Computational refinement of a nanobody against an actinomycete ABM domain-containing protein

The target was an ABM domain-containing protein from Actinomycetes, possibly one domain of a longer chain: MSMHETTTLLFRNTMRITDGHMAGFRAAVARAVAFAERHGPQLMVQTFVDEERMLAHSFQLYRDSDAVRAHWRLADPYIREVMEHCRVECFEVFGEPDADVVAGVRSALGDQCVPAFSPRVAGFVRFATAPGA
The binder was a nanobody, a single antibody domain, numbered here sequentially along its chain: QVQLQESGGGLVQAGGSLRLSCAASAAPIDKYIMGWYRQAPGKERAAAAAAGPDGGTYAADSVKGRFTISRDNAKNTVYLQMNSLKPEDTAVYYCAALTFFGAKGDYWGQGTQVTVSS

Backbone model:
């Protein structure tokens, strides 16, 4: 495999926001995203809310499984704060994660939900500027 | 702090089978994600199989259906059953106990050589 962009992993976390916690959730998410931008290995983190349904969707793009492992080792102090305001309803991984990453996702979710894994059929990633490999 | 020692490697003909063992000491393995990794000459170390503390098992696409990881927490041991071996499976195989949160790193064995002859 000579195409580095085909090793990317896209994570989608659908969170059910606890009733009465929308303001707290938004504040916690803002702090978590700011931390990830400064210190995290993700190529992209975007979090969206549907206030009528009290749902949030977080999309995180990783270059590869090593980046996911690096994120988990970072011990992000803000993830627990976010989870004080919500529960994971659906967790989806798109791409081909390494076996230990699959095991890690299952372990992190516990019995909250069964994660879904969908292999890539086709795709590309385009960013304005990337250093040559 | 868990300590890991692999055994069971060796020379085997293509199409053959081997069973690797990873004996853990100094700490129980029941809370770790346990993994088997391999490093072929000139290549980076790659995950071959993993077993979660919840009993789930997973394998890389290149070995799925041929390699099976299992764990026996009572014996503090992890196994890798390797069937239908191919020359491209030739590598040093490492056992690891993984932690994904906190400051502590992963714990690794010293490795065992598997050589598959054509």
């Amino acid at each position: 495999m000579s195409m580095h962009e085909t090793t990317t992993l896209l994570f989608r976390n659908t969170m059910r926001i606890t009733d009465g916690h929308m303001a707290g959730f938004r504040a916690a998410v803002a702090r978590a995203v700011a931390f990830a931008e400064r210190h995290g290995p993700q190529l992209m983190v975007q979090t969206f809310v549907d206030e009528e349904r009290m749902l949030a969707h977080s999309f995180q793009l990783y270059r590869d499984s090593d980046a996911v492992r690096a994120h988990w080792r970072l011990a992000d102090p803000y993830i627990r704060e976010v989870m004080e305001h919500c529960r994971v309803e659906c967790f989806e991984v798109f791409g081909e994660p390494d076996a230990d990453v699959v095991a890690g996702v299952r372990s992190a979710l516990g019995d909250q939900c069964v994660p879904a894994f969908s292999p890539r059929v086709a795709g590309f990633v385009r960013f304005a500027t990337a250093p040559g490999a | 702090q868990v300590q890991l020692q692999e055994s069971g490697g060796g020379l085997v003909q293509a199409g053959g089978s081997l069973r690797l063992s990873c004996a853990a000491s100094a700490a129980p393995i029941d809370k770790y994600i346990m993994g088997w990794y391999r490093q072929a000459p000139g290549k980076e170390r790659a995950a071959a199989a993993a077993a979660g503390p919840d009993g789930g098992t997973y394998a890389a696409d290149s070995v799925k259906g041929r390699f099976t990881i299992s764990r026996d927490n009572a014996k503090n041991t992890v196994y890798l059953q390797m069937n239908s071996l191919k020359p491209e499976d030739t590598a040093v195989y490492y056992c690891a106990a993984l932690t994904f949160f906190g400051a502590k790193g992963d714990y690794w064995g010293q490795g065992t050589q598997v050589t598959v002859s054509s």

The binder sat on a mostly helical surface of the target. One part ran from R69 to R73, with I79 further along; another ran from D98 to A108. This surface mixed one large aromatic residue, W72, with small residues (A99, A103, G104, A108), positive charges (R69, R73, R106) and negative ones (D98, D100). In the starting design, the binder's I33 (CDR1) packed against A103 and S107, while A50 and Y58 (CDR2) covered A99 and its neighbors. In CDR3, L98, F100 and F101 lay against D100, W72 and nearby residues, and D106 formed a salt bridge with R73. From the framework, Y37 hydrogen-bonded to D100.

No laboratory binding measurements support what follows: the structures and the outcomes alike were computed. Each candidate was compared with the template, meaning the best design so far.

The first candidate carried I33V, in CDR1. Its predicted affinity for the target was maintained, and the template stayed as it was. The binder's I33 had packed on the target's A103 and S107; V33 kept A103 but not S107. Both side chains are greasy, which may be why the loss of a little bulk was tolerated.

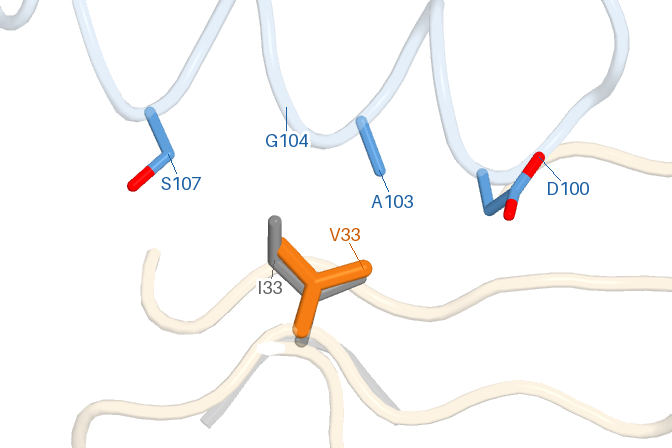
Close-up of I33V near the target's D100, A103, G104 and S107, with the old side chain in gray, the new one in orange and the target's residues in blue. Throughout, dashed lines are the polar contacts of just the one model drawn; the description keeps to bonds found in a majority of the models.

The next substitution was F101Y, in CDR3. It was predicted to be neutral for binding, so F101 remained in the template. The binder's F101 had packed on the target's W72, whereas Y101 packed on A108 instead. Tyrosine keeps the aromatic ring, and one contact was probably exchanged for another of similar worth.

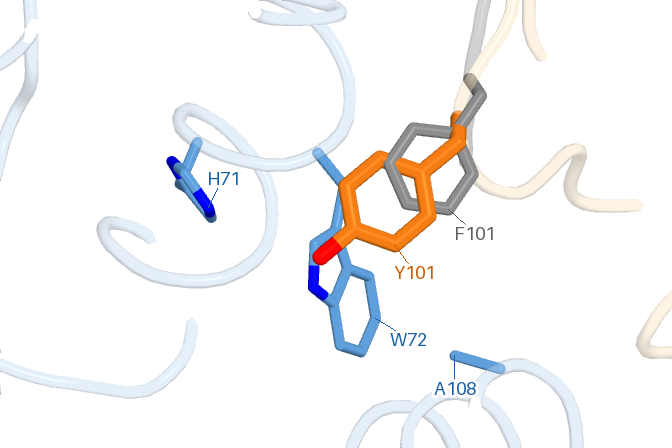
Close-up of F101Y with the target's H71, W72 and A108.

A50S came next, in CDR2. Predicted engagement of the target by this candidate waned severely, and A50 was retained. The binder's A50 had packed on the target's A99 and D100; for S50, no dependable placement was found, so its new contacts cannot be described. Serine is only slightly larger than alanine but is polar, and a snug, greasy spot beside A99 may have had no room for that.

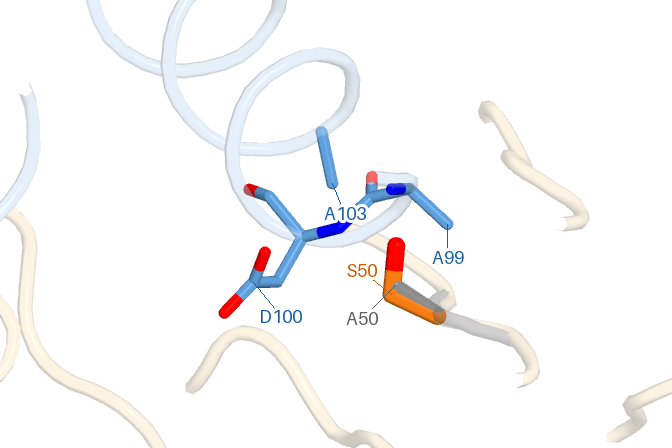
Close-up of A50S, laid onto the template's pose, with the target's A99, D100 and A103.

A triple candidate followed: Y58F in CDR2, with G102L and D106E in CDR3. Of the two, the template was the better predicted binder by a wide margin, and it was kept. The binder's Y58 had packed on the target's A99, V102, A103 and R106, G102 had lain at the edge of R73, and D106 had paired with R73. The candidate's pose was too uncertain to show what replaced these contacts. D106E preserved the negative charge, so a simple loss of charge could not account for the result, and the three changes could not be separated.

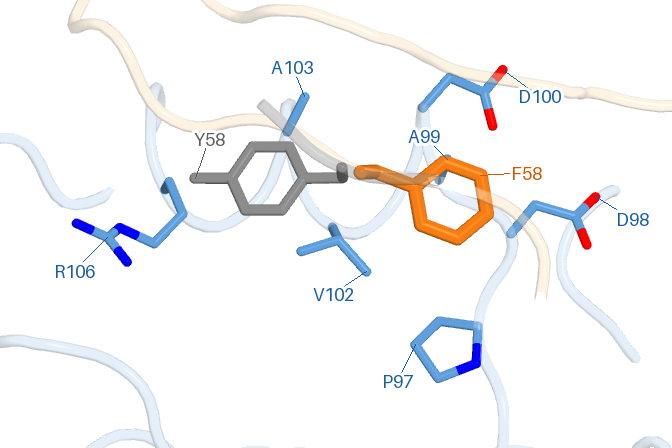
Close-up of Y58F, laid onto the template's pose, with the target's D98, A99, D100, V102, A103 and R106.

Another triple combined I33F, F101Y and D106Y. The candidate's predicted affinity for the target decreased greatly, and none of the three was carried forward. I33 had packed on the target's A103 and S107, F101 on W72, and D106 had bridged to R73; the new arrangement could not be modelled with confidence. F101Y had been neutral alone, which shifted suspicion to the other two. D106Y removed the negative charge facing R73, a likely but unproven contributor.

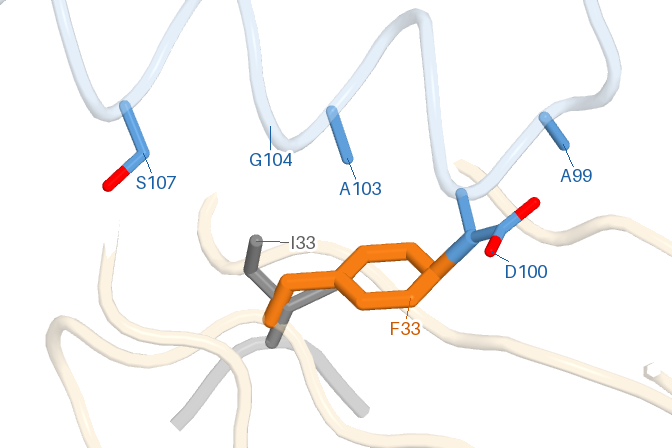
Close-up of I33F with the target's A99, D100, A103, G104 and S107.

I33V then returned, alongside P53F and D54Q in CDR2. Together they were predicted to hurt binding badly, and the template was unchanged. The binder's P53 had only grazed the target's S107, and D54 had only grazed R106; no trustworthy pose emerged for the replacements. Since I33V had been neutral alone, the CDR2 pair was the likelier source. D54Q removed a negative charge near a positive residue, which may have contributed.

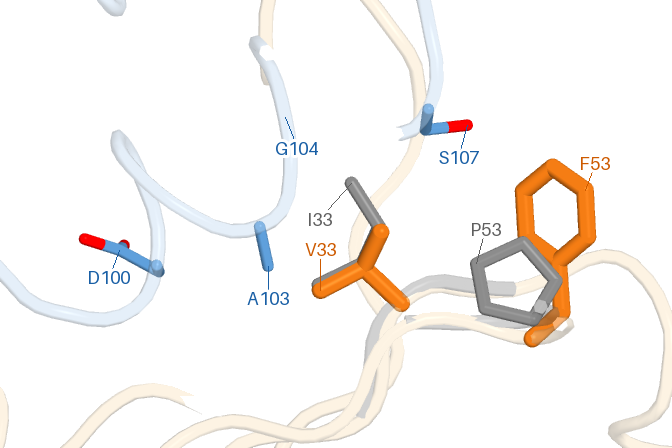
Close-up of I33V and P53F, laid onto the template's pose, with the target's D100, A103, G104 and S107.

Y58F was then tried by itself. Predicted engagement of the target by this candidate waned severely, so Y58 stayed. This isolated a change seen earlier only in company. The binder's Y58 had packed on the target's A99, V102, A103 and R106, and F58 could not be placed reliably. The two side chains differ only by a hydroxyl group, so that polar tip presumably mattered, although the packing contacts alone did not show how.

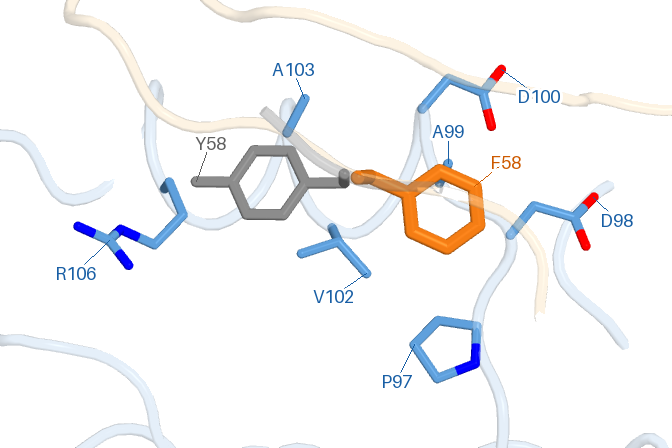
Close-up of Y58F alone, laid onto the template's pose, with the target's A99, D100, V102, A103 and R106.

The next candidate joined P53S and D54E in CDR2 to F101L in CDR3. Of the two, the template was predicted to be much the better binder, and it carried on unaltered. P53 and D54 had made slight contact with the target's S107 and R106, while F101 had packed on W72. The candidate's own contacts remained unresolved. F101L gave up an aromatic ring facing W72, a plausible cost, but the two CDR2 changes could have shared the blame.

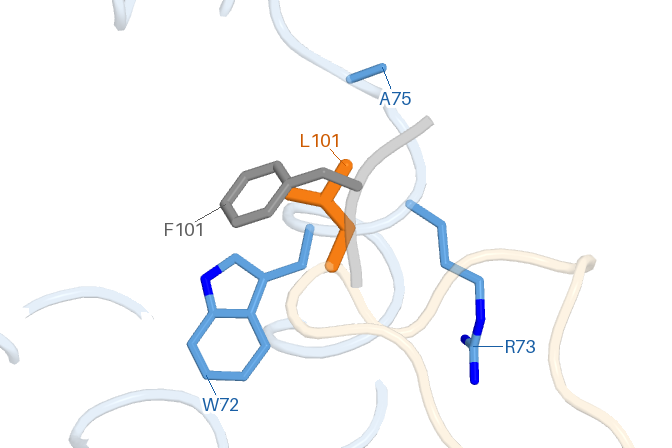
Close-up of F101L, laid onto the template's pose, with the target's W72, R73 and A75.

K31T and Y32F in CDR1 were combined with F100I in CDR3. The candidate's predicted affinity for the target fell steeply, and the template was retained. The binder's K31 and Y32 had no lasting contact with the target, whereas F100 had packed on R69, W72, D100 and G104. That made F100I the most exposed of the three changes, but with no firm pose for the candidate, the contacts did not settle the cause.

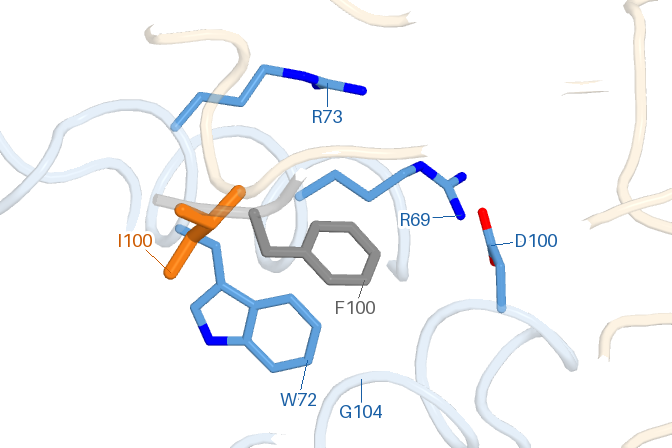
Close-up of F100I, laid onto the template's pose, with the target's R69, W72, R73, D100 and G104.

I33W in CDR1 was then joined by L98V and F100P in CDR3. The set was predicted to hurt binding badly, and all three original residues stayed. I33 had packed on the target's A103 and S107, L98 on D100, and F100 on R69, W72, D100 and G104; no secure placement was available for their replacements. Proline stiffens a backbone, so F100P may have disturbed the loop, though neither other change could be cleared.

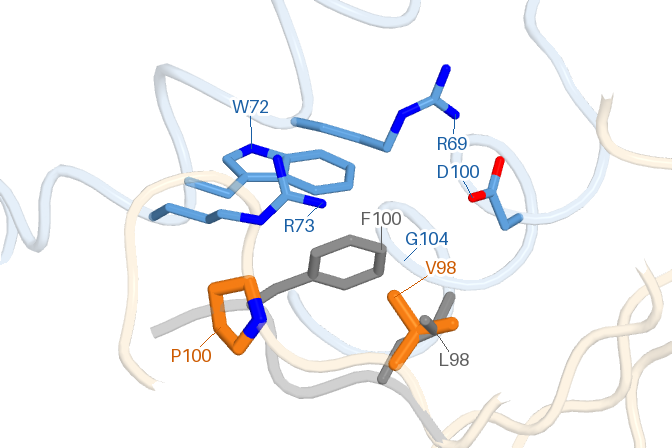
Close-up of F100P and L98V, laid onto the template's pose, with the target's R69, W72, R73, D100 and G104.

The following candidate held I33T, G102N and D106E. Its predicted engagement of the target waned severely, leaving the template in place. I33 had packed on the target's A103 and S107, G102 had skimmed R73, and D106 had bridged to it. What the new residues touched could not be determined. Threonine is more polar than isoleucine and may have suited the small, greasy surface at A103 less well, but the three effects remained entangled.

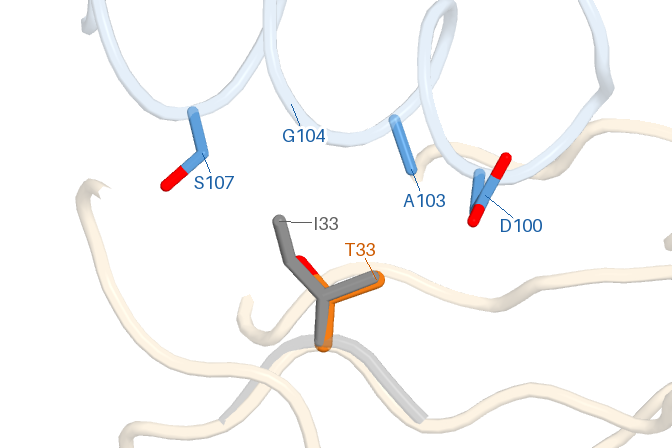
Close-up of I33T, laid onto the template's pose, with the target's D100, A103, G104 and S107.

D106S was tested singly, in CDR3. Of the two, the template was the better predicted binder, by a plain rather than a large margin, so D106 was kept. The binder's D106 had formed a salt bridge with the target's R73; S106 made no lasting contact, and L98 also lost its packing on D100. Serine carries no charge, so the missing salt bridge is the simplest explanation.

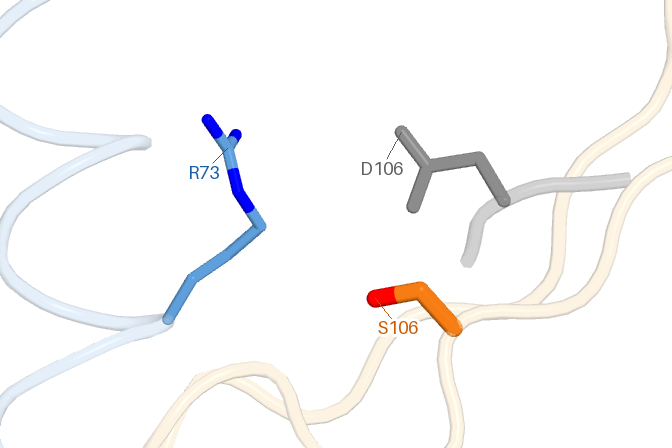
Close-up of D106S with the target's R73.

G102S, also in CDR3, was the next single substitution. The candidate's predicted affinity for the target increased, and S102 entered the template. Where the binder's G102 had just brushed the target's R73, S102 lightly touched W72, R73 and A75. Nearby, F101 gained packing on G104, while L98 lost its contact with D100. Glycine has no side chain, so serine's small polar one probably offered a little more to touch.

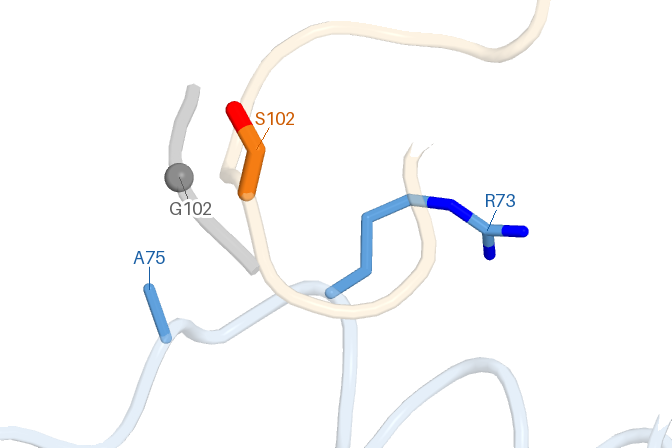
Close-up of G102S with the target's R73 and A75.

Building on S102, a candidate combined F100V, F101Y and K104E, all in CDR3. The trio was predicted to help binding, and all three joined the template. V100 kept packing on the target's W72 and G104 but gave up F100's contacts with R69 and D100 and its backbone hydrogen bond with R73. Y101 packed on H71, W72, I79 and A108, and its backbone bonded with that of W72, as did the backbone of S102. K104 had brushed R73; E104 had no lasting contact. Elsewhere, I33 gained G104 and P53 gained S107. Y101's wider aromatic packing may have offset the smaller V100, but the trio's gain could not be divided.

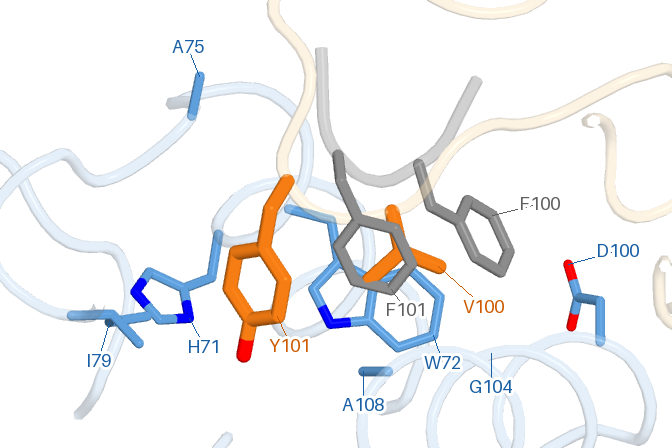
Close-up of F101Y and F100V with the target's H71, W72, A75, I79, D100, G104 and A108.

The last candidate put I33T together with V100F and Y101F. Its predicted engagement of the target waned severely, and none of the three was adopted. The binder's I33 had packed on the target's A103 and G104, V100 on W72 and G104, and Y101 on H71, W72, I79 and A108. No dependable pose showed what followed. The more polar T33 may again have been a poor match for A103, but the CDR3 reversals could equally have contributed.

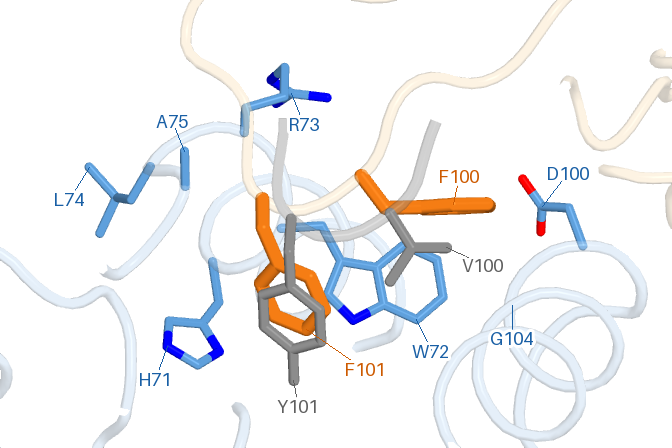
Close-up of Y101F and V100F, laid onto the template's pose, with the target's H71, W72, R73, L74, A75, D100 and G104.

The best design therefore carried F100V, F101Y, G102S and K104E, and was predicted to bind far better than the starting design, with moderate confidence in its interface: QVQLQESGGGLVQAGGSLRLSCAASAAPIDKYIMGWYRQAPGKERAAAAAAGPDGGTYAADSVKGRFTISRDNAKNTVYLQMNSLKPEDTAVYYCAALTVYSAEGDYWGQGTQVTVSS

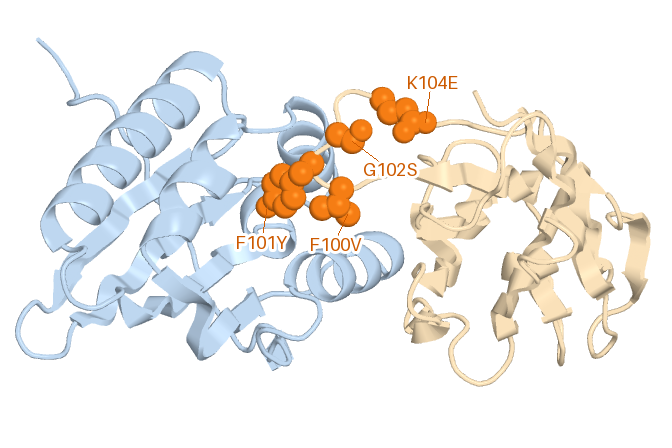
The whole final complex, with the target in pale blue, the binder in pale orange and the side chains that differ from the start shown as orange spheres.

For this target, the predictions favored a compact, greasy side chain at binder position 33, against A103: isoleucine and valine ranked alike, while threonine, phenylalanine and tryptophan appeared only in failing combinations. They favored alanine at 50, beside A99 and D100, where even serine was costly. At 58 they favored tyrosine over phenylalanine; in the final model it packed around A103 and also hydrogen-bonded to R106.

In CDR3, the predictions favored an aromatic residue at 101, over W72. Tyrosine was neutral alone and part of a successful trio later, so its own benefit remained unproven. Valine at 100 and glutamate at 104 succeeded only within that same trio. Serine at 102 helped by itself, whereas leucine and asparagine there were tried only in losing groups. Aspartate at 106 was favored for its salt bridge with R73: serine weakened predicted binding alone, and glutamate, despite its matching charge, was never tested alone. Changes at 53 and 54 fared badly in combination, so leaving P53 and D54 alone was the cautious choice. Overall, the predictions favored small, close-fitting residues against the alanine-rich helix, aromatic cover over W72 and a negative charge for R73, and they disfavored polar intrusions at 50 and the loss of the tyrosine hydroxyl at 58.